Student: The target is a GOLD domain-containing protein from Flavobacteriales.

Target sequence: MKKILLFSLPILLTFSVMSCNDRFEGDEILNTEALKIDSVKIAQDTMDVLTTQTIKTYSNYTAKCEGFYGYDYLHTSEFERKVISYKFKTTASCGDLVTKSSQINFNPQKTGTYLFKFYNGQDSAGQNIYIQKNIVVQ

Starting minibinder sequence: DSKYERDIIVQVKDDGDVVDVNVRVDKNGKITAWLEPSNGTKAEIKDVEIERKGDDTYVTVYFKWKGKDWKLVVKIEDN

A model of the two together, with the target as the first chain:
């Protein structure tokens, strides 16, 4: 059973939001899709266990019609995390590209060096590319 | 491949305020949810419903935030 290739097992979460109150901006959401994370800012490369820090991700959106939807935050091992950002798109008329930040909280329960992989799009062969960052938790 | 624990984190915005709705699925398929509001706002989960349809799981989070009632449905597909 040697399977050699599965280069990419992209985990695409498809989710829909329904609210008794309106969602962002009040416009109808047409779809959600994975969004390239262009850069990452981590406040502390070393942190204490059982504390929380905020990690910021930056992506490009088409103004007025797109926005940050959410993350898929996978615990791919005890010390590995994979982060995929998602955007939504609405029926509103679009504007120009704009860079926006969004954030995720990291609250580790065990000491160790955590490797984070942030989805950074795909290469020409369709393979996922990741920005990698380490956070030492002591 | 192996199943992983995953957090689906959906951001809900209201008038400049934000609440992150977190849905965790552990390796055994156990689901837990929690809220992380911002800007000093308060949020409280009222109920979580789980419905399994074929290979998909729908998690509905009912919560109170900023004096309003909210309902968020998260569809989780097997991958």
């Amino acid at each position: 059973m040697k399977k050699i290739l599965l280069f990419s097992l992209p985990i695409l979460l498809t989710f829909s939001v329904m609210s008794c109150n309106d969602r962002f901006e009040g416009d109808e959401i047409l779809n959600t899709e994975a969004l390239k994370i262009d850069s990452v800012k981590i406040a502390q490369d070393t942190m204490d266990v059982l504390t929380t820090q905020t990690i910021k991700t930056y992506s490009n959106y088409t103004a007025k019609c797109e926005g940050f939807y959410g993350y898929d935050y996978l615990h791919t091992s005890e010390f590995e995390r994979k982060v995929i950002s998602y955007k939504f798109k609405t029926t509103a008329s679009c504007g120009d590209l704009v860079t926006k930040s969004s954030q995720i909280n990291f609250n580790p329960q065990k000491t160790g060096t955590y490797l984070f992989k942030f989805y950074n799009g795909q290469d020409s062969a369709g393979q996922n590319i990741y920005i990698q960052k380490n956070i030492v938790v002591q | 491949d192996s199943k992983y624990e995953r957090d689906i984190i959906v951001q809900v915005k209201d008038d400049g305020d934000v609440v992150d709705v977190n849905v965790r699925v552990d390796k055994n398929g156990k689901i837990t949810a929690w809220l992380e509001p911002s800007n000093g706002t308060k949020a409280e989960i009222k109920d979580v419903e789980i419905e399994r349809k074929g290979d998909d799981t729908y998690v509905t989070v009912y919560f109170k935030w900023k004096g309003k009632d909210w309902k968020l449905v998260v569809k989780i597909e097997d991958n």

Tutor: All structures here are computed, and whether a mutation helps, hurts or leaves binding alone is a prediction rather than a measurement.

Student: What does the binder mutation R6->I do? R6, on the first strand, forms a salt bridge with target D72 and touches target L13 and L74.

Tutor: The predicted effect is strongly negative, so the starting design remains the reference. The variant has no reliable docked arrangement. Isoleucine is hydrophobic but uncharged, which suggests that pairing with D72 matters.

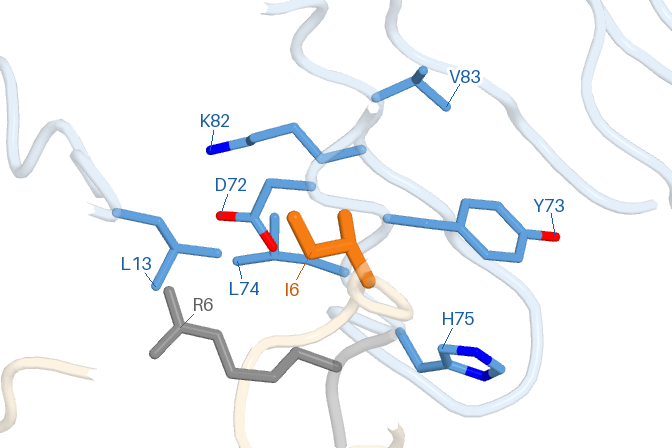
R6->I overlaid on the reference pose near target D72 and L74, with the old side chain gray, the new one orange and target residues blue. Only one of the repeated predictions is pictured each time, with dashes for its possible hydrogen bonds; only those that persist from model to model count as bonds in the text.

Student: What about Y4->R, E36->D and N79->Y together? Loop residue Y4 touches target T76, E36 on the third strand hydrogen-bonds to target N105, and terminal N79 has no regular partner.

Tutor: This is a poorer predicted binder. It repositions, with R4 still against T76 and Y79 free. D36 loses the hydrogen bond, perhaps because aspartate is shorter, but any of the three could be responsible.

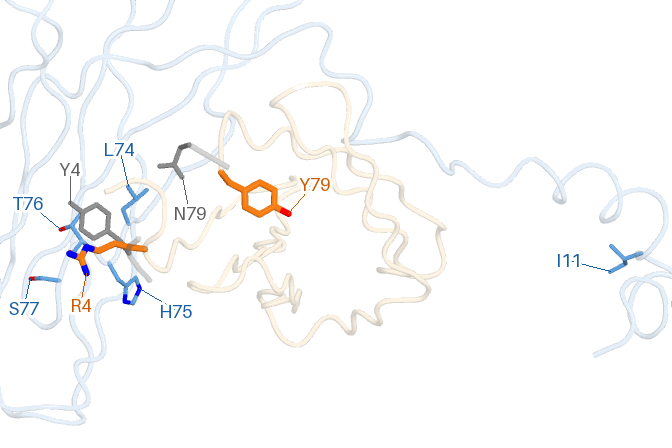
Y4->R and N79->Y, with target L74, H75 and T76.

Student: And R6->Y with E36->Y and T57->V? R6 and E36 contact target D72 and N105, while T57 on the fifth strand has no partner.

Tutor: The variant is far inferior by the score and cannot be placed with confidence. Tyrosine cannot supply R6's charge, a plausible cause, though the other mutations may contribute.

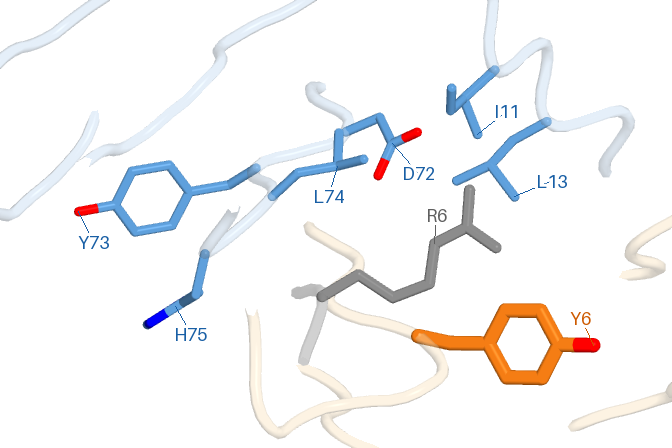
R6->Y overlaid on the reference pose, with target L13, D72 and L74.

Student: Suppose R6->I comes with V12->P, replacing a first-strand valine that grazes target F24?

Tutor: The modelled interaction gets much weaker, with no dependable binding position. Proline can disrupt a strand, but R6->I did this alone, so we learn little about position 12.

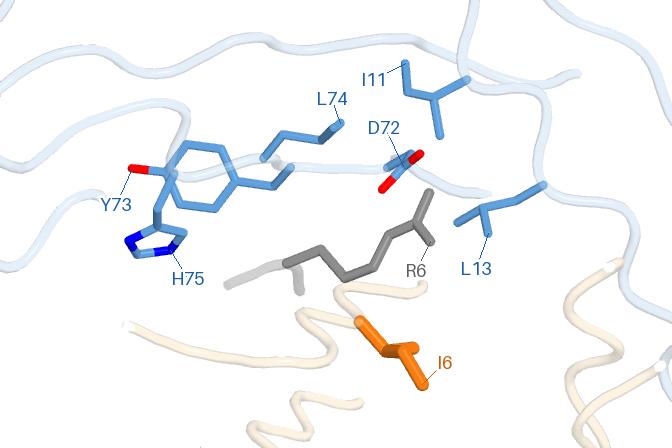
R6->I overlaid on the reference pose, with target D72, Y73 and L74.

Student: How does V18->Y fare? V18 sits on the second strand without a lasting target contact.

Tutor: It is predicted to be helpful, and Y18 enters the reference. The binder adjusts its position, and Y18 rests against target Q103 and hydrogen-bonds to it. A longer side chain with a polar tip apparently spans a gap that valine cannot.

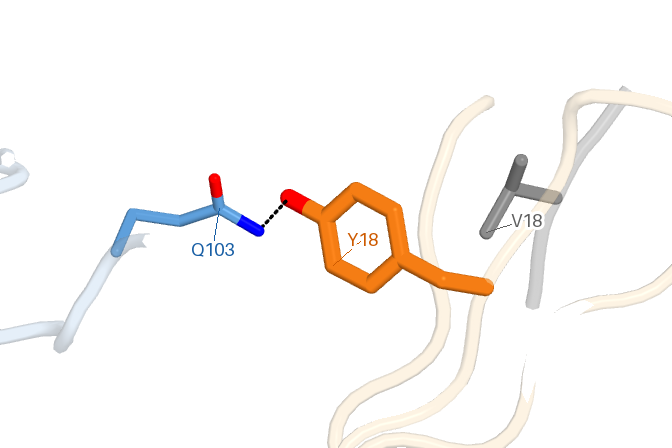
V18->Y, with target Q103.

Student: What about I9->Y? On the first strand, I9 makes a backbone hydrogen bond to target Y71 and nestles among target Y71, Y73 and I104.

Tutor: This is a much poorer predicted binder, and its placement becomes uncertain. The site probably suits a compact hydrophobic side chain, with too little room for another ring.

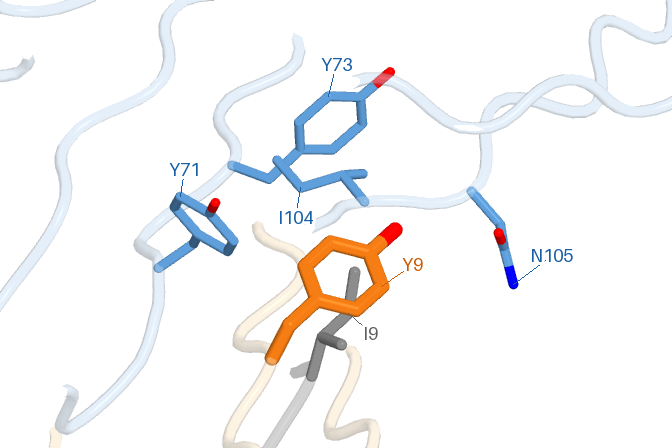
I9->Y, with target Y71, Y73 and I104.

Student: And E5->Q? This first-strand glutamate lies against target H75 and bonds to it backbone to backbone.

Tutor: It is predicted to be harmless, with no clear gain, and is not kept. Q5 retains those contacts and adds a hydrogen bond to H75. As the binder moves, its R6 leans on target D72, but its D14 nears the like-charged target D22. These effects may cancel.

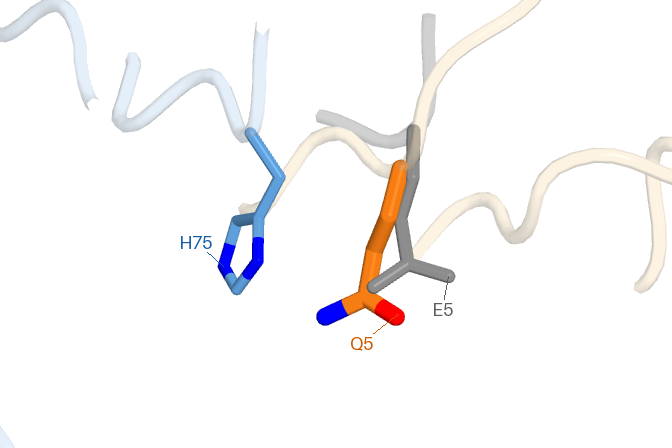
E5->Q, with target H75.

Student: What does R6->N do? In this reference, R6 pairs with target D72 and touches target L74.

Tutor: It is predicted to be very harmful, leaving no convincing complex. Polarity alone seems insufficient, since asparagine lacks arginine's reach and charge.

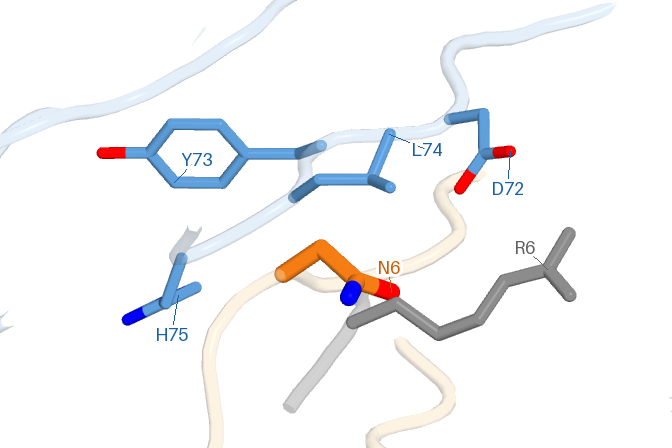
R6->N overlaid on the reference pose, with target D72 and L74.

Student: Consider Q11->D, R24->S and V73->I. First-strand Q11 touches target F68 and makes a backbone hydrogen bond to target Y69. R24 on the second strand brushes target H75, and V73 on the sixth brushes Y69.

Tutor: The predicted effect is strongly negative. D11 keeps F68 but loses the backbone bond, S24 has no partner, and I73 only skims target P10 and Y69. The binder also shifts, and its I9 leaves target Y73. Aspartate is a poor strand former and may loosen the pairing, though it is not tested alone.

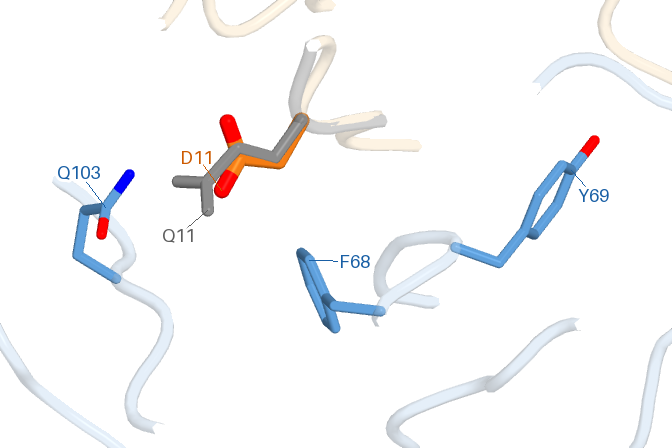
Q11->D, with target F68, Y69 and Q103.

Student: What of R6->E, V73->I and E77->Q? R6 pairs with target D72, V73 grazes target Y69, and loop residue E77 grazes target L5 and L6.

Tutor: The modelled interaction gets far weaker, and no trustworthy arrangement emerges. Putting a negative charge beside D72 is the likeliest of the three causes.

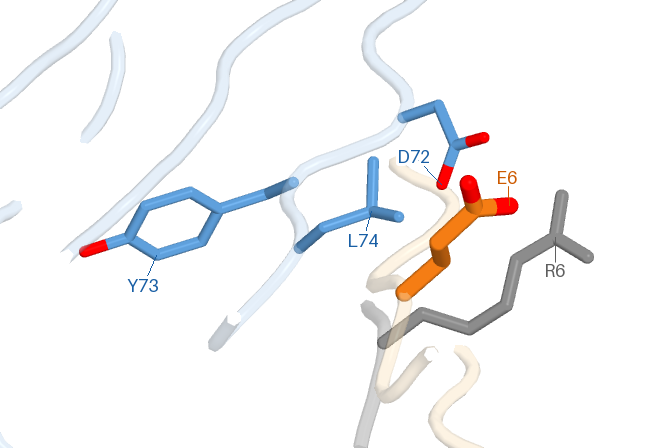
R6->E overlaid on the reference pose, with target D72, Y73 and L74.

Student: And I9->Q, K71->H and E77->L? I9 sits among target Y71, Y73 and I104. Sixth-strand K71 lightly touches target L12 and T14, and E77 lightly touches target L5 and L6.

Tutor: By the score this is far inferior, with no settled docking. Polar glutamine probably suits I9's hydrophobic site poorly, although the other mutations cloud the attribution.

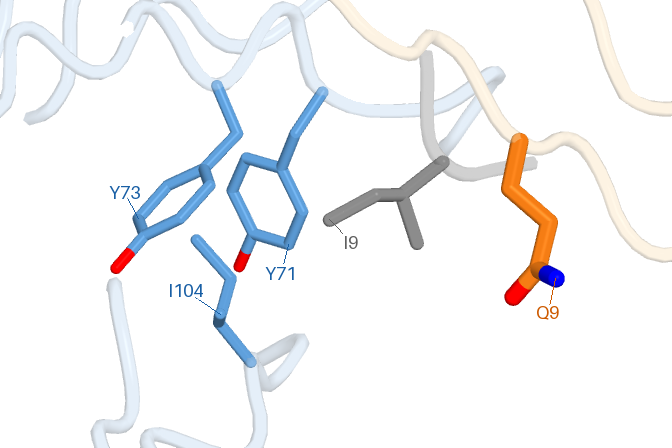
I9->Q, with target Y71, Y73 and I104.

Student: How about Y4->H, Q11->L and W70->D? Y4 now touches target H75 and T76, Q11 meets target F68 and Y69, and sixth-strand W70 skims target T14.

Tutor: Together they are predicted to be harmful. In a shifted complex, H4 keeps only T76 and D70 meets target C20. L11 keeps F68 but, like D11, lacks the backbone bond to Y69. That shared loss may matter, though neither variant isolates it.

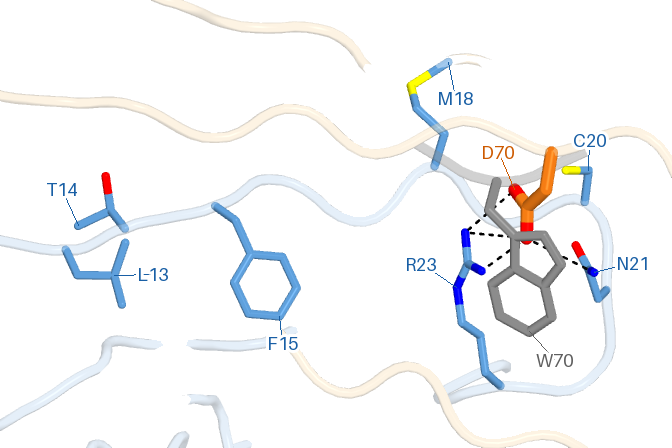
W70->D, with target T14, M18 and C20.

Student: What does E77->Q do alone, given E77's faint contact with target L5 and L6?

Tutor: The modelled interaction is about as strong as before, and the reference stands. The binder moves and Q77 has no regular partner, so that faint contact looks dispensable.

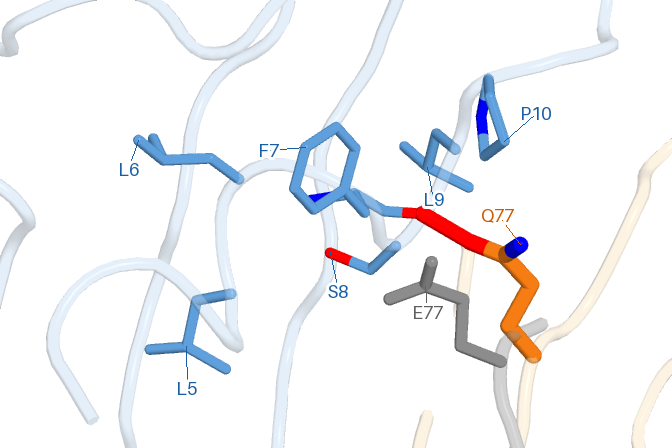
E77->Q, with target L5 and L6.

Student: What if E5->Q is paired with I8->R? E5 contacts target H75, while first-strand I8 only brushes target Y71 and D72.

Tutor: This is a much better predicted binder, and both mutations join the reference. Q5 again adds a hydrogen bond to H75, and R8 forms a salt bridge with D72. With some repositioning, binder Y4 gains target L74 while binder I9 loses target Y73. Since E5->Q alone changed little, R8 probably supplies most of the gain by giving D72 a second positive partner.

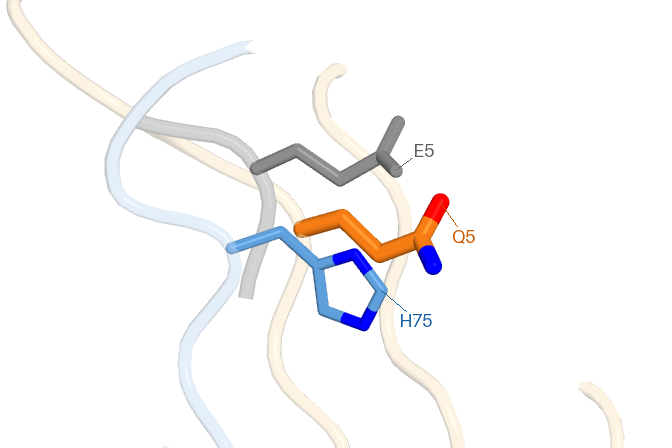
E5->Q, with target H75.

Student: What about D7->Y, R8->W and D69->A? First-strand D7 lies against target Y73, bonds to its backbone and hydrogen-bonds to target H75. R8 pairs with target D72. Sixth-strand D69 touches target F24 and makes a backbone bond to target E25.

Tutor: The predicted effect is sharply negative, and the binder has no credible placement. Losing R8's charge and crowding the strand with two large rings could explain it, but D69->A may also contribute.

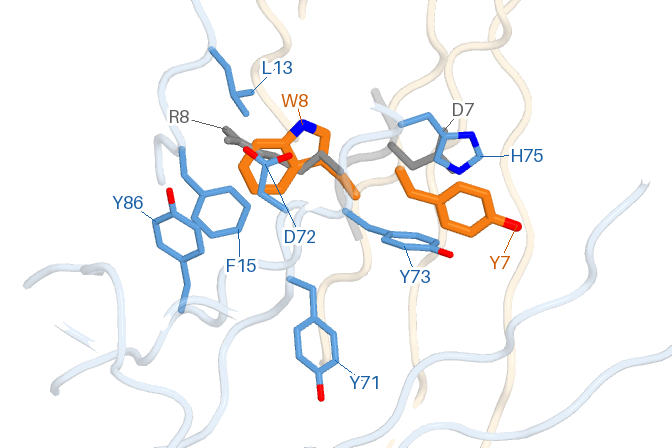
R8->W and D7->Y, with target D72, Y73 and H75.

Student: And Q5->N, T32->D and W70->R? Q5 touches target H75 and makes two kinds of hydrogen bond to it, third-strand T32 has no partner, and W70 now rests on target E25 and G26.

Tutor: The variant is superior by the score, so all three are carried forward. N5 keeps the backbone bond and contact with H75 but loses the extra hydrogen bond, and neither D32 nor R70 has a steady partner. As the binder resettles, its D1 touches target L74 and pairs with target K82, its R6 leans on target D72, and its Y4 lets go. The mutated residues' own contacts do not explain the gain.

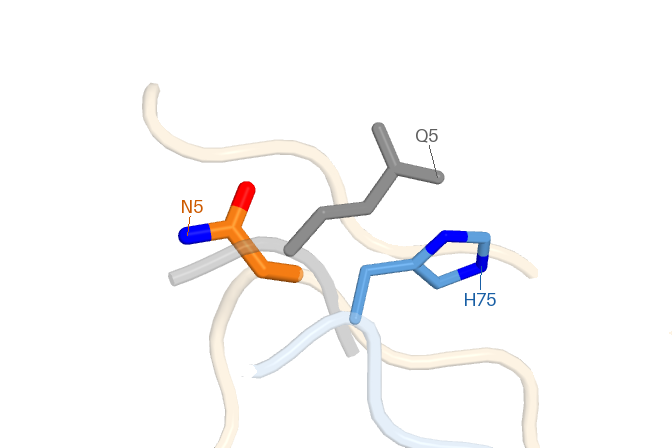
Q5->N, with target H75.

Student: How do N5->G, R6->L and D14->N fare? N5 contacts target H75, R6 touches target L74 and pairs with target D72, and first-strand D14 has no partner.

Tutor: The modelled interaction gets weaker, so the reference holds. G5 keeps only the backbone bond, L6 touches D72 and L74 without a salt bridge, and N14 hydrogen-bonds to target E25. The binder shifts: its Y4 gains target S77, its D1 leaves L74, and its N79 loses hydrogen bonds to target D72 and Y86. Unlike earlier R6 replacements, this one still docks, perhaps because R8 is there to pair with D72.

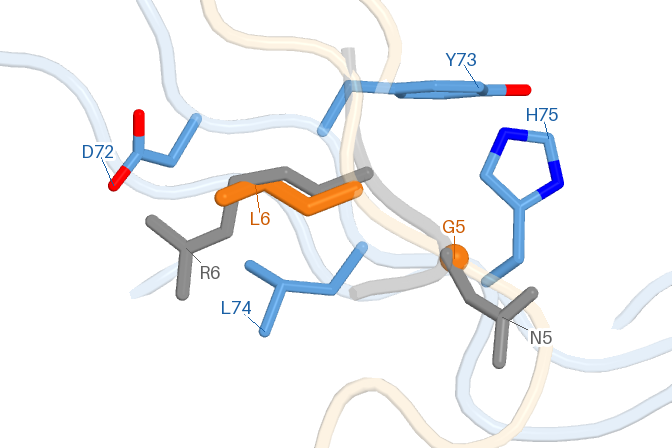
R6->L and N5->G, with target D72, L74 and H75.

Student: Which design is best overall?

Tutor: The one carrying E5->N, I8->R, V18->Y, T32->D and W70->R. It is a far better predicted binder than the start, with a confidently modelled interface.

Final sequence: DSKYNRDRIVQVKDDGDYVDVNVRVDKNGKIDAWLEPSNGTKAEIKDVEIERKGDDTYVTVYFKWKGKDRKLVVKIEDN

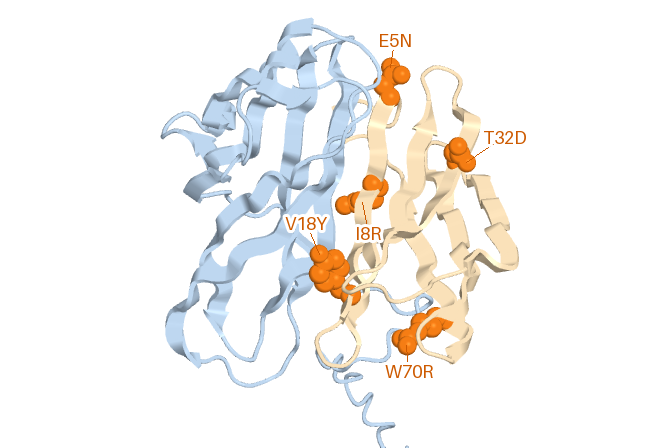
The final complex, with the target pale blue, the binder pale orange and side chains that differ from the start as orange spheres.

Student: What does this target want from a binder?

Tutor: The predictions favor a strand laid alongside the target's own, with binder positions 5, 7, 9 and 11 making backbone bonds to target H75, Y73, Y71 and Y69. Along it, they favor arginines at 6 and 8 for target D72, and compact, hydrophobic isoleucine at 9 against target Y71 and I104. Position 5 accepts several polar side chains, while D7 and Q11 are best left as they are, on evidence from combined mutations only.

Beyond that strand, they favor tyrosine at 18, reaching target Q103. The best model also links binder E36 to target N105, binder D1 to target K82, binder K71 to target G26 and D27, and binder N79 to target D72 and Y86, though none is tested alone. The predictions argue against removing or reversing the positive charge beside D72, putting a bulky or polar residue at 9, and making changes that loosen the strand pairing.